User: The target is a Pvc16 N-terminal domain-containing protein: MPRHQVIRDVSQTLLGVLRAEMSSQKSKAKAHLAAPTAEFLRKNAPCLVLYLYDIRPSIDVRTNENWHLEEEVTDEKGETHVVRYARPLEMGLHYLLTAAADDLADEHEILALGMKAFLDHPKLHGEELSGDSFFKHDALSVQHDTAFTLETAAAVFSGLGQAARVAIGYRTDARLFSGRELGRSKRVRERHIDVFDQLRPPPGSVSARELGVEAKPPKIVSPPRK

The starting nanobody, numbered sequentially along its chain, is: QVQLQESGGGLVQPGGSLRLSCAASGFTSNTDVMSWVRQAPGEGREWVSGILSSFGLTDYADSVKGRFTIARDNVKNTLYLLMDSLKSDDTAVYYCAKSPYFGDDNFEEDVDSWGQGTQVTVSS

The two are predicted to dock like this:
């Protein structure tokens, strides 16, 4: 599993939502994952542009640093091991959505289509997710970013050399999983499941198995099935 | 780079059926639109059908609605076109295409990859 692609895969997933809405409404505008510079907007109008402008640590629920990803791996001798990895980086991904068209009324309509796309798809799962970095039962939530202010928009556009324009912020959370092993243990026979449970994440944490994702060896840790 | 290879074309009588396949080698995303495009002799390319499987979206040109069915097998990385109730007007070379969007007036400008085409001939 190419875990380093998670940011790309989230951005492509959100772009896919926008493109599906534009297609379903037969819009002439195209959606792009790009920096909304003046040159880009002029060349590509009519367009809808999604731009990842900031990545911040997610400060939600993970104040205790004991949470771990655990996977079962089978070595070449057929023995099963539980591999514990370093804690993932929890990330808030902050996107700007803006539109451009020759006619201002068209520009507003294009922006509204993009807003509607995320309003109608606040949670994405299964085949809606792009790429290979997601676990089978992962879900991606897309929310208005209430921290996105006029000052935020002004700073982003100023940094791009673009005059301020109407924009709206969206946030989603993602995890960048580590390939750094903290330890390995043989699976204990099931006479005393309580003993094995002491190797699991602390309360309030989940393993990949508990999330209902397939516990396949990650491509980073066990290719080709060490 | 994605390579696309069509198969399943042939000669069929009016009212008959064919199934076209397009095998993709290389990376494809389930957020790409996979399309069938046809070109009759002496004519331009006509977008026939497209599928965006990540959201269950399909679309068809009016000329084939109700007769053609598009499907994609993401595990086998294969695109299908089931053609029923074939007419002589359906005679064309059929191409598989990968693009970010369903077809419109500028469809060809957006195509990332084309197949080599397969001939479908509908004749008495």
């Amino acid at each position: 599993m190419p875990r380093h692609q998670v940011i790309r895969d989230v951005s492509q997933t959100l772009l896919g939502v926008l493109r599906a809405e534009m297609s379903s409404q037969k819009s002439k505008a195209k959606a792009h994952l790009a920096a909304p510079t003046a040159e880009f907007l002029r060349k590509n109008a009519p367009c809808l542009v999604l731009y990842l402008y900031d990545i911040r640590p997610s400060i939600d629920v993970r104040t205790n640093e004991n949470w771990h990803l655990e996977e079962e791996v089978t070595d070449e001798k057929g023995e099963t091991h539980v591999v514990r990895y370093a804690r993932p980086l929890e990330m808030g991904l902050h996107y700007l959505l803006t539109a451009a068209a020759d006619d201002l009324a068209d520009e507003h309509e294009i922006l509204a289509l993009g807003m509607k796309a995320f309003l109608d798809h606040p949670k994405l799962h299964g085949e809606e997710l792009s790429g290979d970095s997601f676990f089978k039962h992962d879900a991606l939530s897309v929310q208005h970013d209430t921290a996105f202010t006029l000052e935020t928009a002004a700073a982003v556009f100023s940094g791009l050399g673009q005059a301020a324009r109407v924009a709206i912020g969206y946030r989603t959370d993602a995890r960048l999983f580590s390939g750094r092993e903290l330890g390995r243990s043989k699976r204990v026979r099931e006479r005393h499941i309580d003993v094995f449970d002491q190797l699991r994440p602390p309360p309030g944490s989940v393993s990949a198995r508990e999330l209902g994702v397939e516990a396949k060896p990650p491509k980073i840790v066990s290719p080709p099935r060490k | 780079q994605v390579q696309l290879q069509e198969s399943g074309g042939g000669l069929v009588q009016p009212g008959g059926s064919l199934r076209l396949s397009c095998a993709a080698s290389g990376f494809t995303s389930n957020t790409d639109v996979m399309s069938w495009v046809r070109q009759a002799p002496g004519e331009g390319r006509e977008w026939v059908s497209g599928i965006l499987s990540s959201f269950g979206l399909t679309d068809y040109a009016d000329s084939v609605k109700g007769r053609f069915t598009i499907a994609r097998d993401n595990v086998k990385n294969t695109l299908y076109l089931l053609m029923d109730s074939l007419k002589s007007d359906d005679t064309a070379v059929y191409y598989c295409a990968k693009s970010p969007y369903f077809g419109d007036d500028n469809f060809e400008e957006d195509v990332d990859s084309w197949g080599q085409g397969t001939q479908v001939t509908v004749s008495s």

Expert: Every structure and binding verdict here comes from computation rather than experiment.

User: How would the binder fare with the edit proline 100 to arginine, in CDR3?

Expert: It is predicted to do worse than the starting design. A rigid ring gives way to a long, positive side chain, but neither design can be placed reliably on the target, so contacts cannot explain the drop. Pro100 stays.

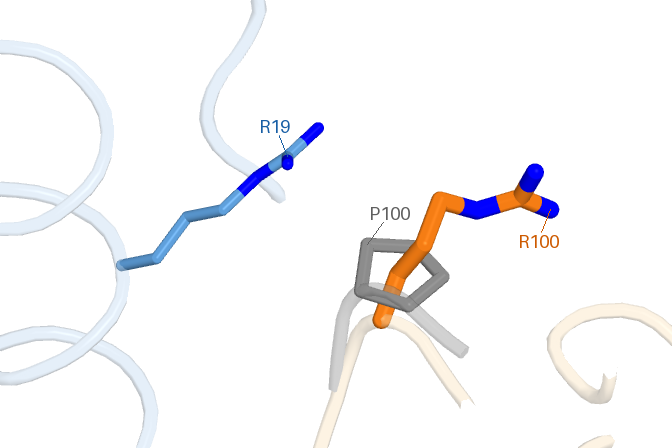
Proline 100 to arginine beside target Arg19, with the old side chain gray, the new one orange and target residues blue. Dashes in these pictures mark polar contacts in a single prediction; only those that persist from model to model count as bonds in the text.

User: What does tyrosine 101 to methionine, also in CDR3, do to the strength of the complex?

Expert: It is expected to weaken it. Methionine is flexible and lacks both the aromatic ring and the hydroxyl. With both placements uncertain, the missing feature cannot be singled out.

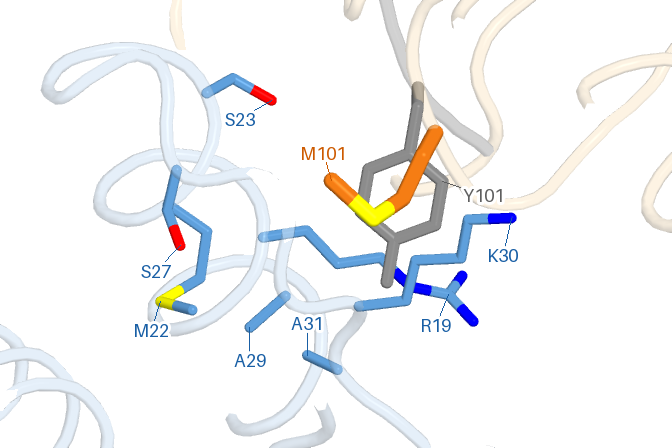
Tyrosine 101 to methionine near target Arg19, Ser23, Lys30 and Ala31.

User: How does affinity change with tyrosine 101 to phenylalanine?

Expert: Predicted affinity falls relative to the start. There are no dependable contacts to compare, but this edit removes only the hydroxyl, suggesting that the ring alone is not enough. Tyr101 stays.

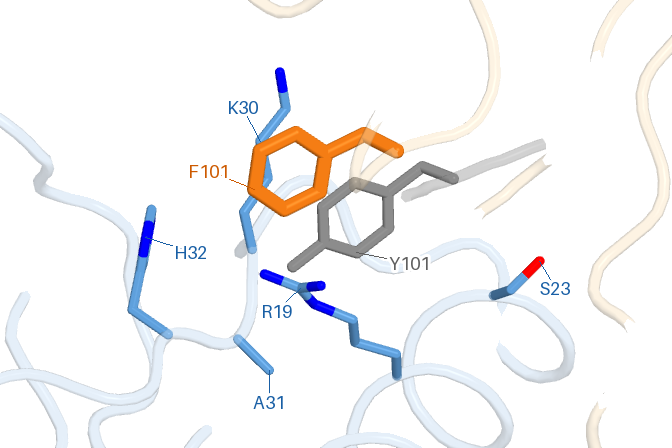
Tyrosine 101 to phenylalanine near target Arg19, Lys30, Ala31 and His32.

User: Does serine 53 to asparagine in CDR2, with aspartate 105 to tyrosine in CDR3, strengthen the binder's hold?

Expert: No, modelled binding gets weaker. Both side chains grow and a negative charge disappears, but no trustworthy arrangement shows which change matters. The start remains the best design so far.

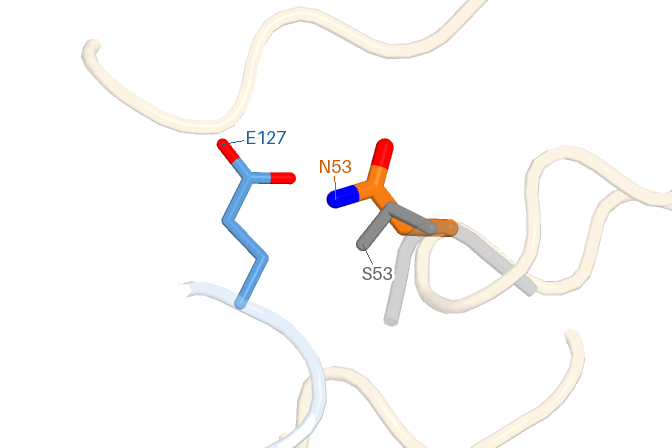
Serine 53 to asparagine beside target Glu127.

User: Is serine 54 to alanine, in CDR2, affinity-enhancing, affinity-reducing or neutral?

Expert: Affinity-enhancing, by prediction. The binder now takes a credible position, with Ala54 grazing Glu127 and Glu128 in a target loop. A small methyl group may fit there more easily than a hydroxyl that needs a partner or water. This mutant becomes the best design so far.

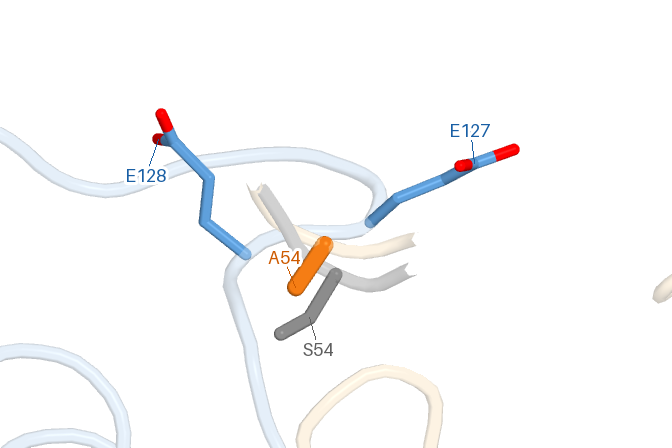
Serine 54 to alanine beside target Glu127 and Glu128.

User: With serine 29 to leucine in CDR1 and alanine 54 to arginine, is binding tightened or loosened?

Expert: Loosened, going by the predictions. Beforehand, binder Ser29 hydrogen-bonds to target Ser130 and Ala54 brushes the two glutamates; afterwards, the placement is uncertain. Leucine cannot form a side-chain hydrogen bond, and arginine may be too bulky despite its complementary charge. Either could be responsible, and neither is kept.

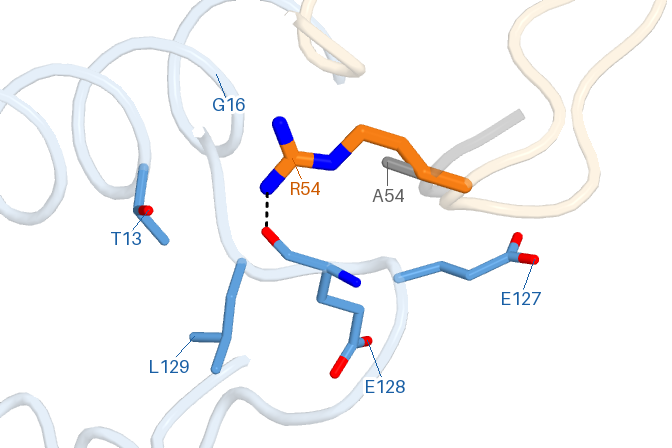
Alanine 54 to arginine near target Thr13, Gly16, Glu127 and Glu128.

User: How would phenylalanine 55 to lysine, in CDR2, fare against the best design so far?

Expert: It is expected to fare worse. Binder Phe55 rests against Gly16, Val17 and Ala20 on a target helix, plus His121 and Glu128. The lysine mutant finds no convincing position, plausibly because a charged tip suits this largely nonpolar patch poorly. Phe55 stays.

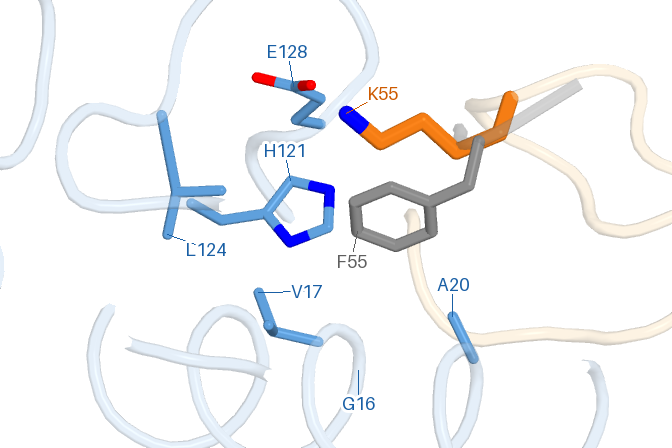
Phenylalanine 55 to lysine, overlaid on the earlier design's pose, near target Val17, Ala20, His121 and Leu124.

User: What do serine 53 to asparagine and alanine 54 to serine together do to the complex?

Expert: They weaken it greatly in the model. Binder Ser53 and Ala54 both skim target Glu127, and the mutant has no reliable placement. Restoring serine undoes the earlier gain at 54, while asparagine's share cannot be separated. Both edits are dropped.

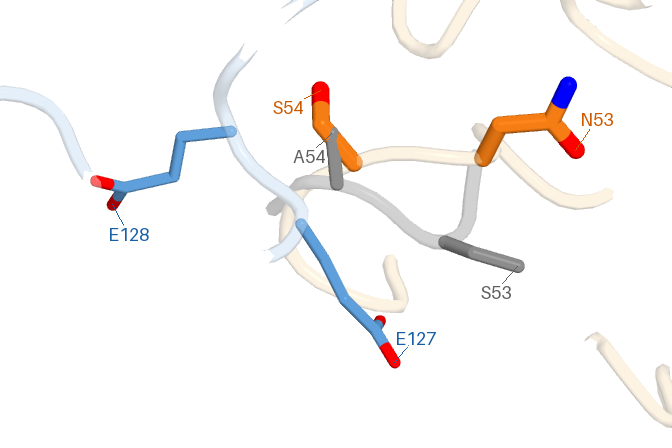
Serine 53 to asparagine and alanine 54 to serine, overlaid on the earlier design's pose, beside target Glu127 and Glu128.

User: How does affinity respond to threonine 31 to leucine in CDR1, with threonine 58 to isoleucine in CDR2?

Expert: Predicted affinity rises. Binder Thr31 lies against target Gly16, while the larger, nonpolar leucine also reaches Ser130. The binder shifts, losing the hydrogen bond from its Ser29 to Ser130 and the contact from its Phe55 to Gly16. Position 58 has no consistent target contact in either form, so leucine's packing is a plausible explanation, though it is not isolated. Both edits join Ala54 in the best design so far.

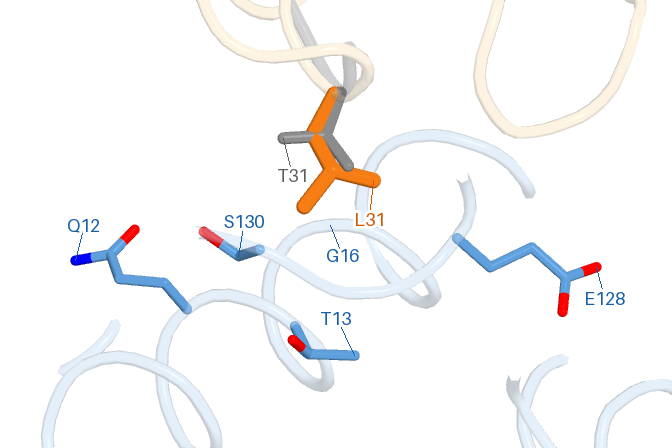
Threonine 31 to leucine, with the old binder overlaid on the new pose, near target Thr13, Gly16, Glu128 and Ser130.

User: Does serine 29 to glycine, with tyrosine 101 to serine, strengthen the hold?

Expert: No, computed binding gets far weaker. Binder Ser29 now only grazes target Ser130, but Tyr101 presses against target Arg19 and Lys30 and hydrogen-bonds to the backbone of Ala31. The mutant cannot be positioned with confidence. Serine is probably too short to replace tyrosine, and glycine may also loosen CDR1. Neither edit is kept.

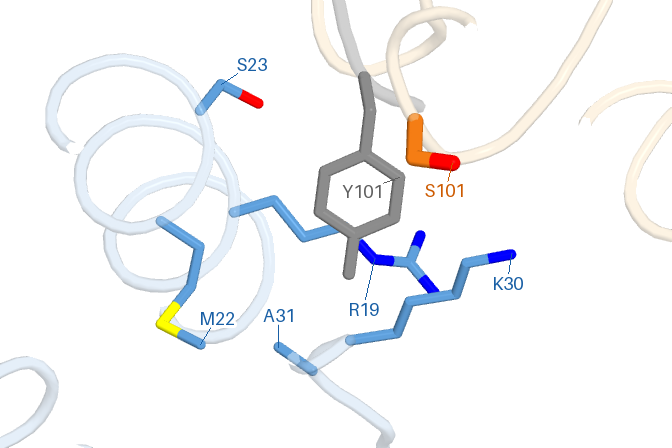
Tyrosine 101 to serine near target Arg19, Lys30 and Ala31.

User: How would you categorise leucine 31 to isoleucine combined with alanine 54 to arginine?

Expert: As strongly affinity-reducing in the predictions. Binder Leu31 meets target Gly16 and Ser130, and Ala54 sits by the glutamates, whereas the mutant's contacts are unresolved. Isoleucine branches closer to the backbone and may fit differently. Arg54 again appears in a losing pair, which hints at crowding without proving it. Leu31 and Ala54 stay.

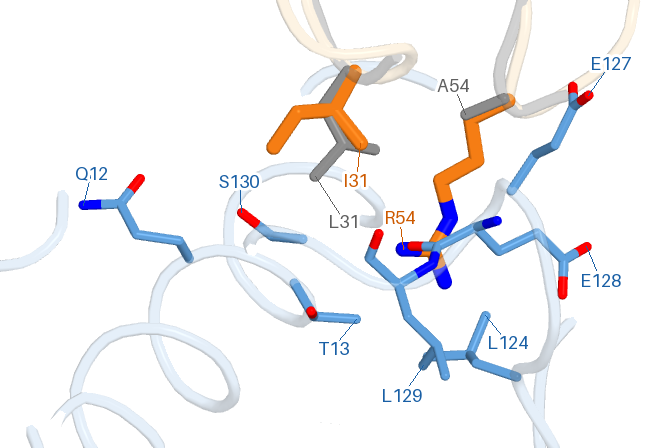
Leucine 31 to isoleucine and alanine 54 to arginine, overlaid on the earlier design's pose, near target Thr13, Glu127, Glu128 and Ser130.

User: Do serine 29 to glycine and tyrosine 101 to glutamate tighten or loosen binding?

Expert: They are predicted to loosen it sharply. Glutamate could in principle pair with target Arg19 or Lys30, yet no dependable complex emerges. Losing tyrosine's packing and hydrogen bond may outweigh that attraction, although the glycine edit clouds the comparison. Both are discarded.

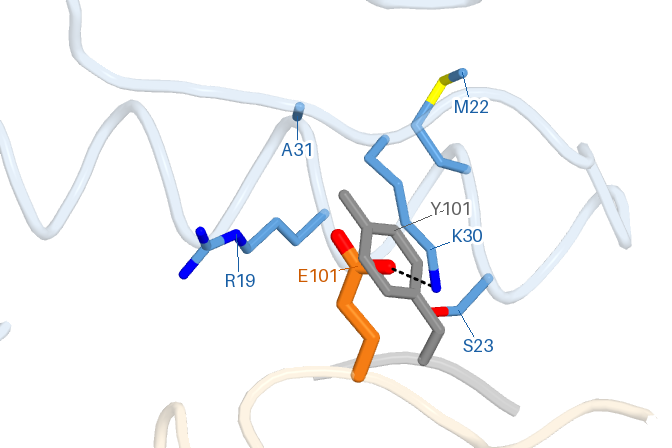
Tyrosine 101 to glutamate near target Arg19, Lys30 and Ala31.

User: Were the binder to carry only tyrosine 101 to aspartate, how would it fare?

Expert: Far worse than the best design so far, by prediction, and without a settled position. Here the loss belongs to position 101 alone. Together with the other replacements, it suggests that the site favors a ring against the long Arg19 and Lys30 side chains, plus a hydroxyl reaching the target backbone. Tyr101 stays.

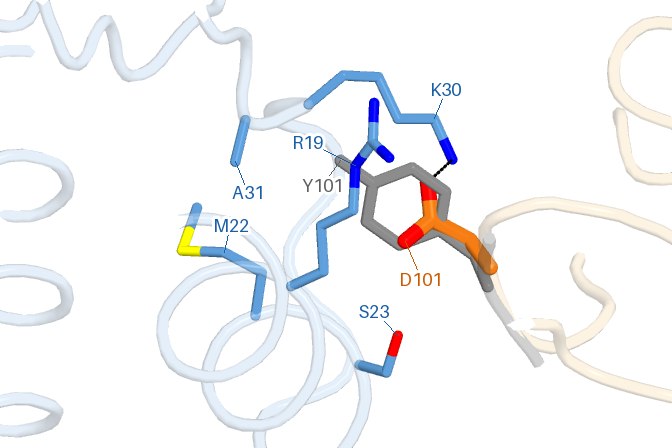
Tyrosine 101 to aspartate near target Arg19, Lys30 and Ala31.

User: What does phenylalanine 102 to histidine, in CDR3, do to the strength of the complex?

Expert: It is computed to weaken it greatly. Binder Phe102 leans on target Ser23, and histidine leaves the placement in doubt. A smaller, more polar ring may pack less well, though that contact hardly explains so large a drop. Phe102 stays.

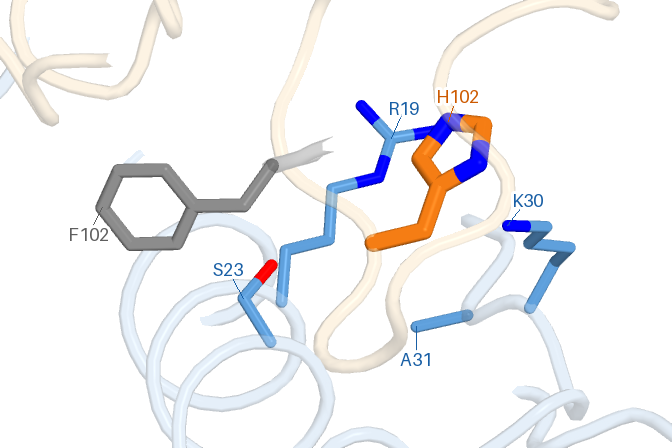
Phenylalanine 102 to histidine, overlaid on the earlier design's pose, near target Arg19, Ser23 and Lys30.

User: What happens to affinity with leucine 52 to isoleucine and leucine 57 to tyrosine, both in CDR2?

Expert: Predicted affinity rises. Either residue at 52 rests on target Ala20. Binder Leu57 only brushes target Ala20 and Ser24, whereas Tyr57 lies against both and hydrogen-bonds to Glu21 and His121.

The binder also shifts: its Phe55 gains contact with target Leu124, and its Phe102 backbone hydrogen-bonds to Ser23. Meanwhile, binder Leu31 leaves Ser130, and binder Asp104 loses a salt bridge to Lys30. Tyrosine's ring and hydroxyl offer a plausible reason for the gain, but the edits are not tested separately. Both are kept.

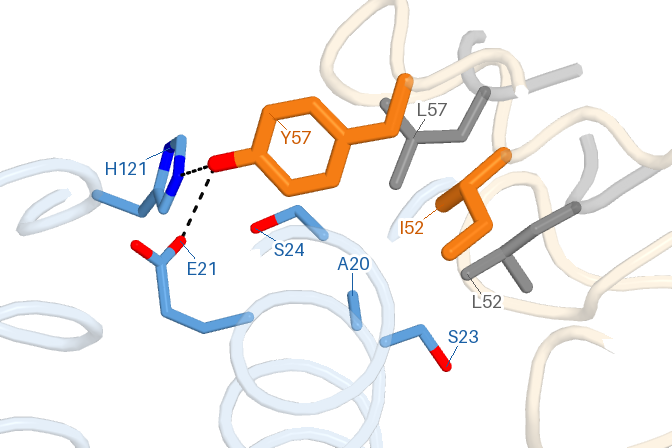
Leucine 52 to isoleucine and leucine 57 to tyrosine near target Ala20, Glu21, Ser24 and His121.

User: Which design ranks best overall?

Expert: The one carrying threonine 31 to leucine, leucine 52 to isoleucine, serine 54 to alanine, leucine 57 to tyrosine and threonine 58 to isoleucine. Its predicted binding is far better than the start's, with moderate confidence in the modelled interface.

Its sequence is: QVQLQESGGGLVQPGGSLRLSCAASGFTSNLDVMSWVRQAPGEGREWVSGIISAFGYIDYADSVKGRFTIARDNVKNTLYLLMDSLKSDDTAVYYCAKSPYFGDDNFEEDVDSWGQGTQVTVSS

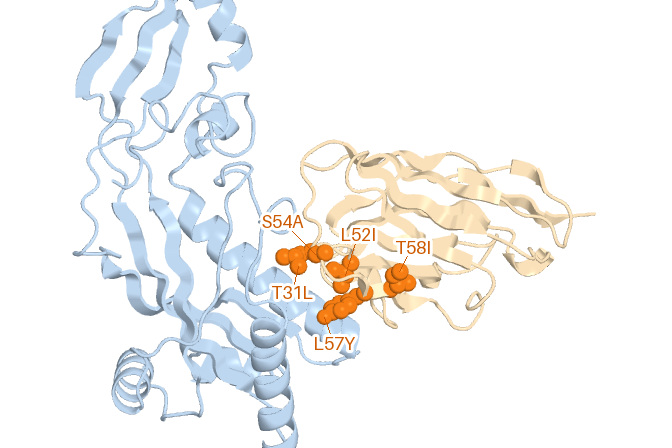
The whole final complex, with the target pale blue, the binder pale orange and side chains that differ from the start as orange spheres.

User: What does this target want from a binder?

Expert: The predictions favor nonpolar cover over the target helix around Gly16, Val17 and Ala20, supplied by binder Leu31, Ile52 and Phe55. Beside them, Tyr57 combines packing with hydrogen bonds to target Glu21 and His121.

In CDR3, they favor proline at 100 against target Arg19, tyrosine at 101 reaching Arg19, Lys30 and the Ala31 backbone, and phenylalanine at 102 against Ser23. Binder Asp59 and Asp110 add salt bridges to target Lys26 and Lys30, respectively.

Along the target loop, they favor a small alanine at 54 against Glu128, while binder Asn30 hydrogen-bonds to Glu127 and binder Phe27 covers Ser130 and Gly131.

They disfavor lysine at 55, arginine at 100, histidine at 102, serine at 54 and every tested replacement of Tyr101. Arginine at 54, asparagine at 53 and glycine at 29 are suspect only from paired edits. Overall, the predictions favor keeping well-fitted rings and nonpolar side chains over trading them for charges, even when an opposite charge lies nearby.